Q: The small ribosomal subunit protein bS6 from Thermodesulfobacteriota has a sheet where greasy and aromatic side chains lie among charged ones. How does a 63-residue helical minibinder cover the first kind without stranding the second away from water?

The target: MRRYETIYILRPTMSENEITAVIENTNTILGTEGGQMISLDKWGVRTLAYEIKKETLGYYVYCDYACDPDNVIEMERRFRIDDSVMKYMTVKLEESIDEEGIVSARGEYEAAAIAAAKRAAEASDQEEDLDEDDTLDDDDVEND

The starting binder: MSKEKLEKLLEFMLEIMKERPSPAVYYFLAGPFLGVDPEEVKNNPELFEKAKEKMKEYLEKRQ

Folding the sequences together gives this model.
């Protein structure tokens, strides 16, 4: 199997259910005949590098995976005919990856996620010192 | 592209690069700095290097 990464950008106005359906279908295609997901990240709505189909925002999905090249061809074929996919790009990361390499790559993403969560927690703690008292007036009592 | 939007894109890219380099992300972010489609950056190593230089210059000015 070869290792790839793909970014695809969905219309920013899609519902969570529509986004999930595209992601699940894509994962099914990539997983055909032993393909394996290494990492999938929903980066959410982000600024586009330039306007795409009159949109300046897009919902970014990132995936890193190992599969047969035919799976990539089918995935990209599906993207080309799917109006909800505004842009996509696949980059080959490795010509060959085995089970040990996949486990190692997954471990690297897990370590990065832990480090990112730790940094986010530290940043939140620094900001929390600013929140002291804001709850006394927002009790919209159910007086309707 | 506005300076605020470029800054948001760079913050996003730096977060990714801290954890793991992503060539695809880099291509998608290079367009504003060069005014070209990401596919052109992917297919042209000279544009890739120019994009890296412009991003580096922007980061230096940001600090």
């Amino acid at each position: 199997m070869r290792r790839y990464e793909t970014i695809y950008i969905l219309r920013p106005t899609m519902s969570e259910n529509e986004i999930t359906a595209v992601i699940e279908n894509t994962n099914t295609i990539l997983g055909t005949e032993g393909g394996q997901m290494i990492s999938l990240d929903k980066w959410g709505v982000r600024t586009l590098a330039y306007e795409i189909k009159k949109e300046t925002l897009g919902y970014y999905v990132y995936c890193d995976y190992a599969c047969d090249p035919d799976n990539v061809i089918e995935m990209e074929r599906r993207f080309r005919i799917d109006d909800s996919v505004m842009k996509y790009m696949t980059v080959k990361l490795e010509e060959s990856i085995d089970e040990e390499g996949i486990v190692s790559a997954r471990g690297e993403y897990e370590a990065a996620a832990i480090a990112a969560a730790k940094r986010a927690a530290e940043a939140s703690d620094q900001e929390e010192d600013l929140d002291e008292d804001d709850t006394l007036d927002d009790d919209d009592v159910e007086n309707d | 592209m506005s300076k605020e939007k470029l800054e948001k894109l760079l913050e996003f890219m730096l977060e990714i690069m801290k954890e793991r380099p992503s060539p695809a992300v880099y291509y998608f972010l290079a367009g504003p700095f060069l005014g070209v489609d990401p596919e052109e950056v992917k297919n042209n190593p000279e544009l890739f290097e120019k994009a890296k230089e412009k991003m580096k210059e922007y980061l230096e000015k940001r600090q």

A: It begins with helix 2 against target I7, M89 and V91, and helix 1 along target W43, R46 and T47. These structures and every binding effect that follows, however plausible, are computed rather than measured.

Q: Is the binder weaker or stronger with P23→L + K50→E?

A: Weaker, by prediction. Binder P23 rests on target L93, while binder K50, in helix 4, has no stable contact. The candidate has no reliable placement, so contacts cannot explain the loss.

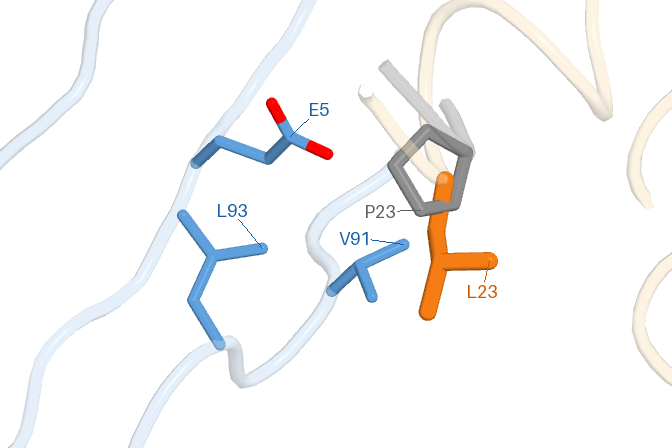
P23→L beside target E5, V91 and L93, with the old side chain gray, the new one orange and target residues blue. Dashes in these pictures mark polar contacts in a single prediction; the text goes by what most predictions agree on, which may be fewer bonds.

Q: Would I16→T + F28→L + P38→V mature affinity?

A: No, predicted affinity erodes. Originally, binder I16 covers target W43, binder F28 spans target I7, I9, K87 and M89, and binder P38 meets target Y50. Smaller side chains at 16 and 28 may bury less nonpolar surface, but the new arrangement is uncertain.

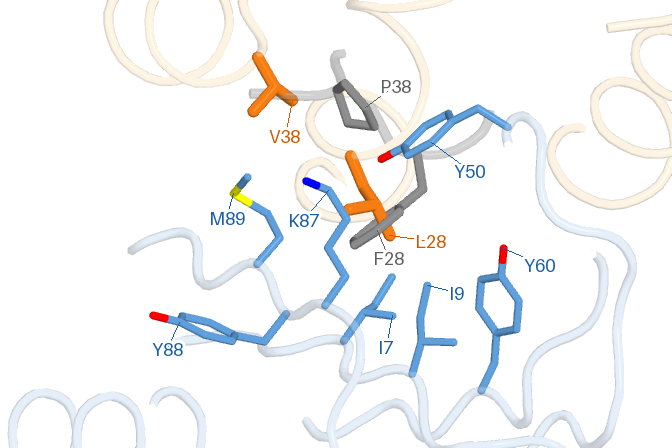
F28→L and P38→V with target I7, I9, Y50, K87 and M89.

Q: Does V25→T + F28→Y + K42→R compromise binding?

A: Yes, it is expected to. Binder V25 and F28 both touch target I7, where added hydroxyls could be costly to bury, and binder K42 hydrogen-bonds to the backbone of target T90. Where the replacements settle is unclear.

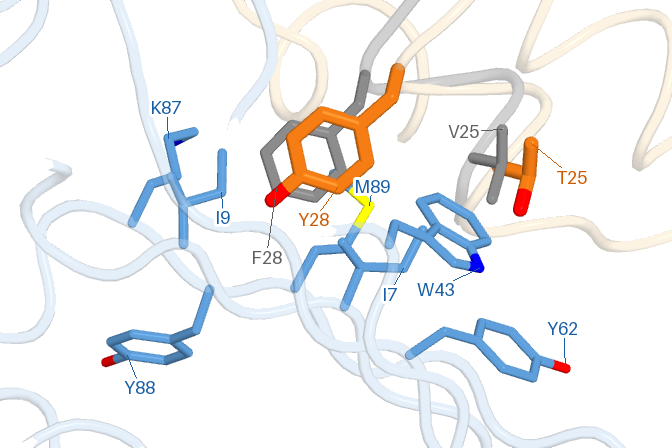
F28→Y and V25→T with target I7, W43 and M89.

Q: Would the binder lose grip with E19→W + R20→V?

A: Yes, its modelled grip loosens. Binder E19 grazes target A112, A116 and R119, and binder R20 lies against target Y109. Valine may be too short to reach that ring, though there is no dependable structure to check.

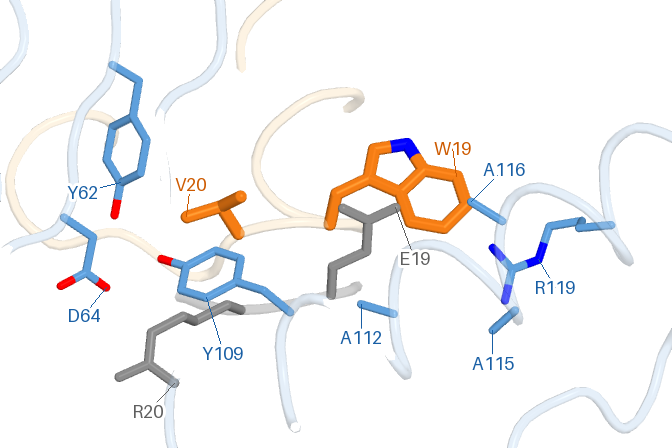
E19→W and R20→V with target Y109, A112, A116 and R119.

Q: Weaker or stronger with E19→D + P23→V + A24→H + E39→L?

A: Predicted weaker, so the starting design stands. Binder E19 and E39 are marginal, whereas its P23 meets target L93 and its A24 sits on target E5 and I7. Polar histidine might fit poorly there, but the candidate's position is unresolved.

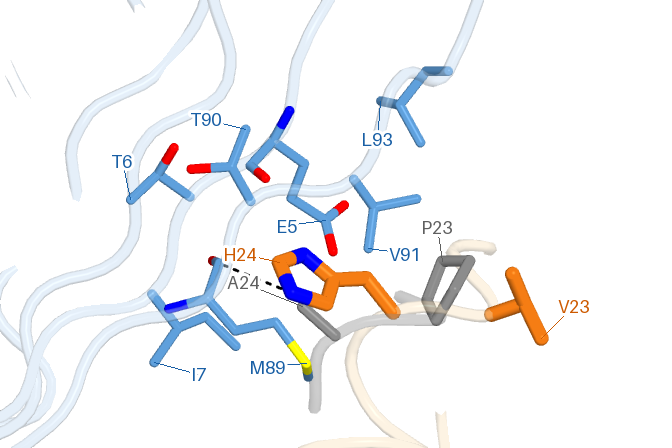
A24→H and P23→V with target E5, I7, V91 and L93.

Q: Does M1→P + A24→I + P32→V count as affinity maturation?

A: Yes, predicted affinity rises greatly, making this the best design so far. Binder I24 keeps alanine's backbone hydrogen bond to target E5 and its packing, and adds target T6, Y62, M89 and V91. Binder positions 1 and 32 still touch target A49. Filling space over the sheet is the likeliest explanation, although no mutation is tested alone.

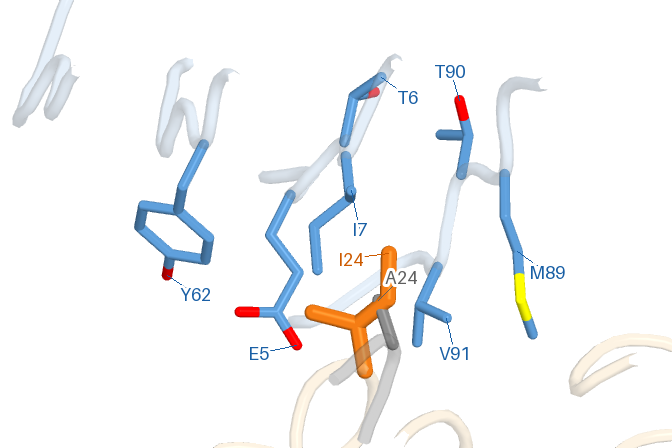
A24→I with target E5, T6, I7, Y62, M89 and V91.

Q: Does adding I16→K + P23→L compromise that design?

A: No, computed binding improves, and both carry forward. Binder K16 still lies on target W43 and adds a salt bridge to target D41, suiting lysine's greasy stem and charged tip. Binder L23 reaches target V91 as well as L93. P23→L appears in an earlier losing candidate, so its companion mutation or the background probably matters.

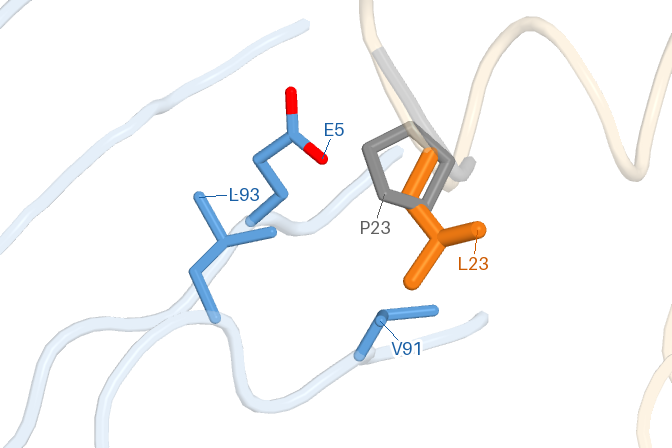
P23→L with target E5, V91 and L93.

Q: Would K5→E + V25→A + P38→A loosen its grip?

A: Yes, the predicted grip loosens sharply. Binder position 5 stays on target T47, but binder A25 only brushes target W43, which valine covers, and binder A38 keeps target M89 while losing K87. The two alanines plausibly leave the interface underpacked.

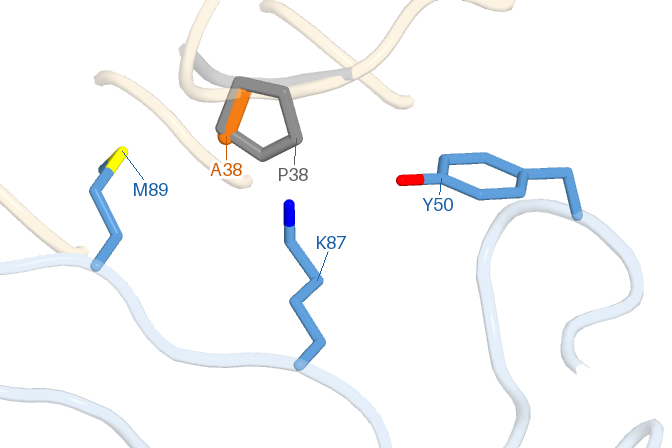
P38→A with target Y50, K87 and M89.

Q: Is L9→I + F28→Y + D37→Q weaker or stronger?

A: Much weaker, as modelled. Binder position 9 shifts from target A49 to R46, and the ring at 28 loses target K87. Binder D37, in a loop, hydrogen-bonds to target Y50 and pairs with K87, whereas neutral glutamine merely leans on Y50. A new salt bridge from binder E39 to target K87 apparently cannot compensate.

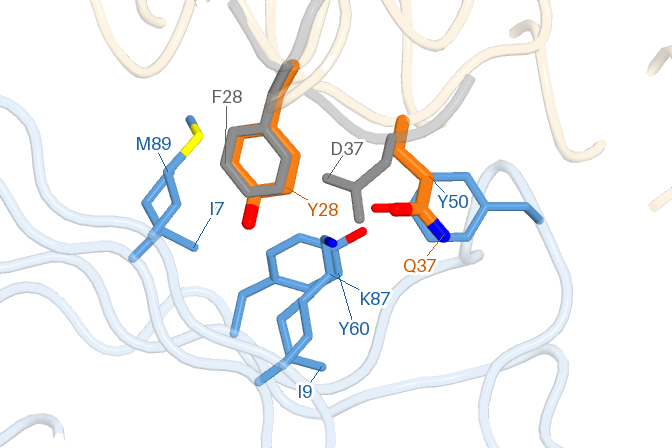
F28→Y and D37→Q with target I7, Y50, K87 and M89.

Q: Is F12→W + M13→I + D37→I + P38→E affinity-maturing?

A: No, expected affinity falls steeply, and no trustworthy complex emerges. Binder F12 normally covers target W43 and R46, with binder M13 at the fringe, while its D37 and P38 engage target K87. Isoleucine cannot supply aspartate's polar bonds, which may contribute.

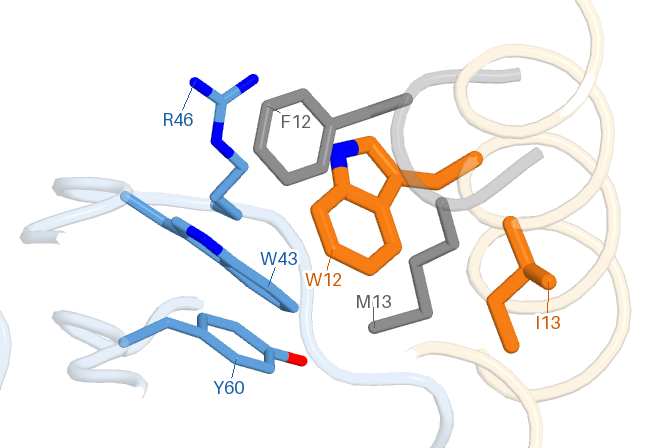
F12→W and M13→I, overlaid on the earlier design's pose, with target W43, R46 and Y60.

Q: Does K16→P + R20→W + D37→N + E39→P compromise binding?

A: Yes, severely in the prediction. It removes the binder charges that pair with target D41, D64 and K87, and puts prolines into helices 1 and 3. Either could hurt, but the resulting geometry is too uncertain to say.

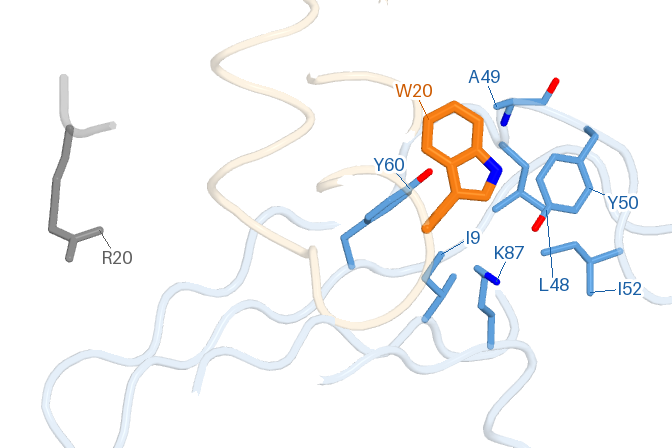
R20→W, overlaid on the earlier design's pose, with target L48, A49, Y50 and K87 among the residues drawn.

Q: Would a binder with L6→I + K16→W + V32→K lose grip?

A: Yes, its computed grip is far looser. Binder position 6 loses target A49, which binder K32 now presses against. Binder W16 touches target D41, W43 and Y62 but cannot form the salt bridge, and binder I24 loses its backbone bond to target E5. Bulk seems a poor substitute for those polar links.

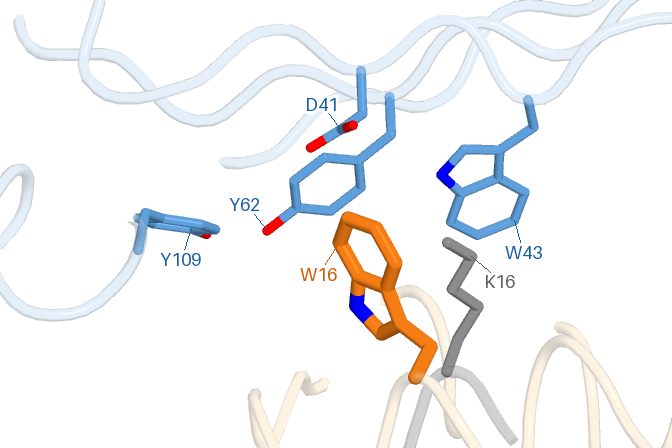
K16→W with target D41, W43, Y62 and Y109.

Q: Stronger or weaker with F12→M + M13→Y + I24→M?

A: Far weaker, by prediction. Binder M12 retains target W43 and R46, binder Y13 gains a hydrogen bond to target Y60, and binder M24 trades target Y62 for T90. Those contacts hardly explain the drop. Flexible methionines may fit less snugly, and binder E19 now sits near the like charge of target D41.

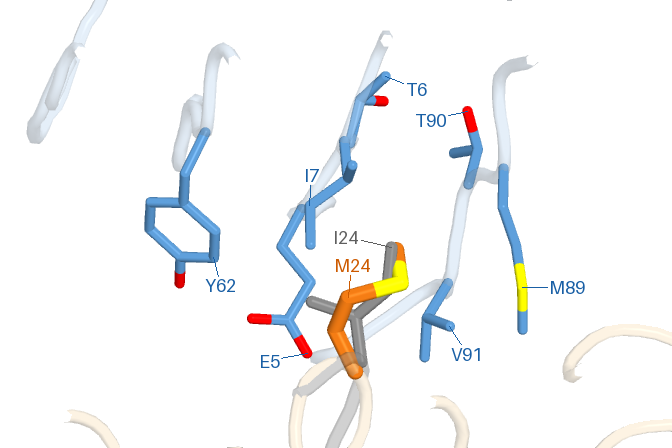
I24→M with target E5, I7, Y62, M89, T90 and V91.

Q: Would S22→A + Y27→E + E39→K mature affinity?

A: No, predicted affinity erodes badly, with no clear binding mode. Alanine lacks the hydroxyl that binder S22 offers target E5, and glutamate puts a charge where binder Y27 covers nonpolar target M89 and V91. Both look costly, though the charge reversal at binder 39 could also matter.

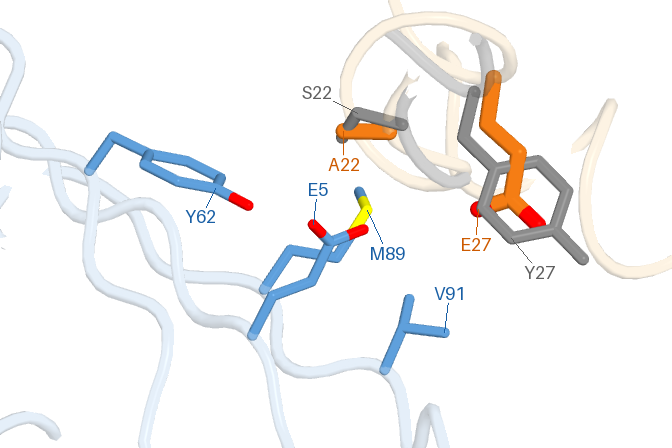
Y27→E and S22→A with target E5, Y62, M89 and V91.

Q: Does R20→H + I24→T compromise the best design so far?

A: Yes, modelled binding suffers. Binder H20 stays against target Y109 but lacks arginine's hydrogen bond to it and salt bridge to target D64. Binder T24 adds a hydrogen bond to target E5 yet gives up T6, Y62, M89 and V91, suggesting that nonpolar coverage is worth more here.

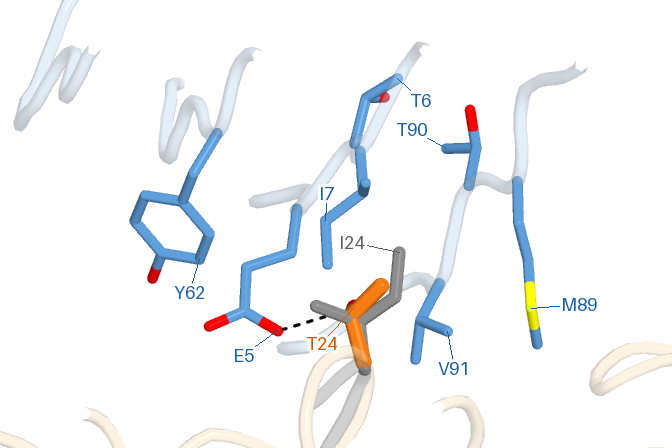
I24→T with target E5, I7, Y62, M89 and V91.

Q: Would K5→E + M13→L + R20→L + K42→M cost it grip?

A: No, the predicted grip tightens, and all four are kept. Binder L13 settles on target W43, which methionine only skims. Binder L20 gives up the salt bridge to target D64 and lies on Y109 and A112. Binder M42 holds target M89 without the bond to T90, and binder E5 stays on target T47. Better nonpolar packing may outweigh the lost polar bonds. K5→E also looks less likely to explain the earlier loss alongside the alanines.

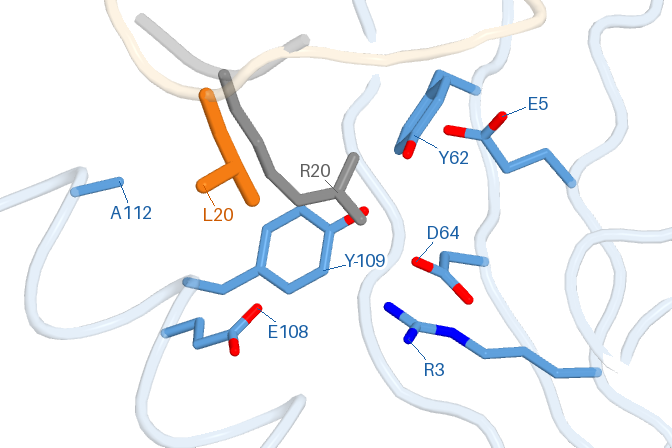
R20→L with target R3, D64, Y109 and A112.

Q: Is the binder weaker or stronger with E5→A + K18→I + M55→I + R62→M?

A: Neither, as computed, so these are dropped. Binder A5 still meets target T47. Binder I18 sheds lysine's like-charge approach to target R119 but also its packing there, and binder positions 55 and 62, in helix 4, have no lasting contact either way.

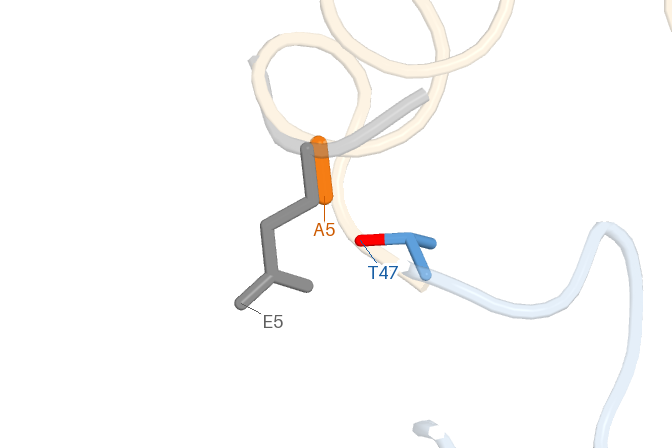
Binder E5→A with target T47.

Q: Does E11→A + E60→K mature affinity?

A: No, predicted affinity stays about flat, and the pair is not kept. Neither binder position engages the target steadily before or after. A salt bridge appears between binder E39 and target K87 without evident benefit.

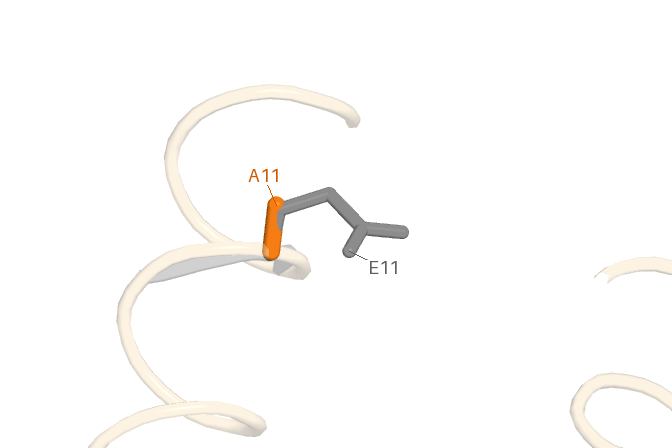
E11→A, with the old binder overlaid on the new pose and no target residue near enough to draw.

Q: Which design is best overall?

A: The one carrying M1→P + K5→E + M13→L + I16→K + R20→L + P23→L + A24→I + P32→V + K42→M, which has a confidently modelled interface and is predicted to bind far better than the start.

Its sequence: PSKEELEKLLEFLLEKMKELPSLIVYYFLAGVFLGVDPEEVMNNPELFEKAKEKMKEYLEKRQ

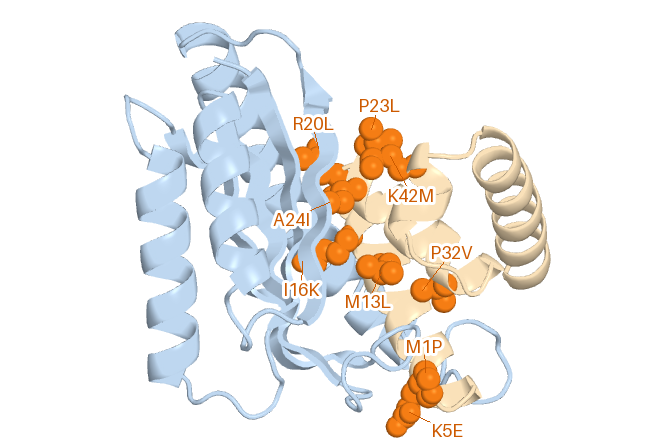
The whole final complex, with the target pale blue, the binder pale orange and side chains that differ from the start as orange spheres.

Q: What does this target want from a binder?

A: The predictions favor a nonpolar face on helix 2, with isoleucine at 24 flanked by L23, V25 and aromatic Y27 and F28, together covering target I7, W43, M89, V91 and L93. They also favor binder F12 and L13 on target W43, binder L20 on target Y109, and binder P38 and M42 on target M89. Around that core they favor matched polar groups: binder K16 for target D41, binder S22 and the backbone at 24 for target E5, and binder D37 for target Y50 and K87.

Candidates that shrink the core, make it more polar, remove the charge at binder 16 or 37 once paired, or replace binder F12 are predicted to bind worse, while changes away from the interface appear to offer little. Because the mutations come in groups, each single-position preference remains an inference.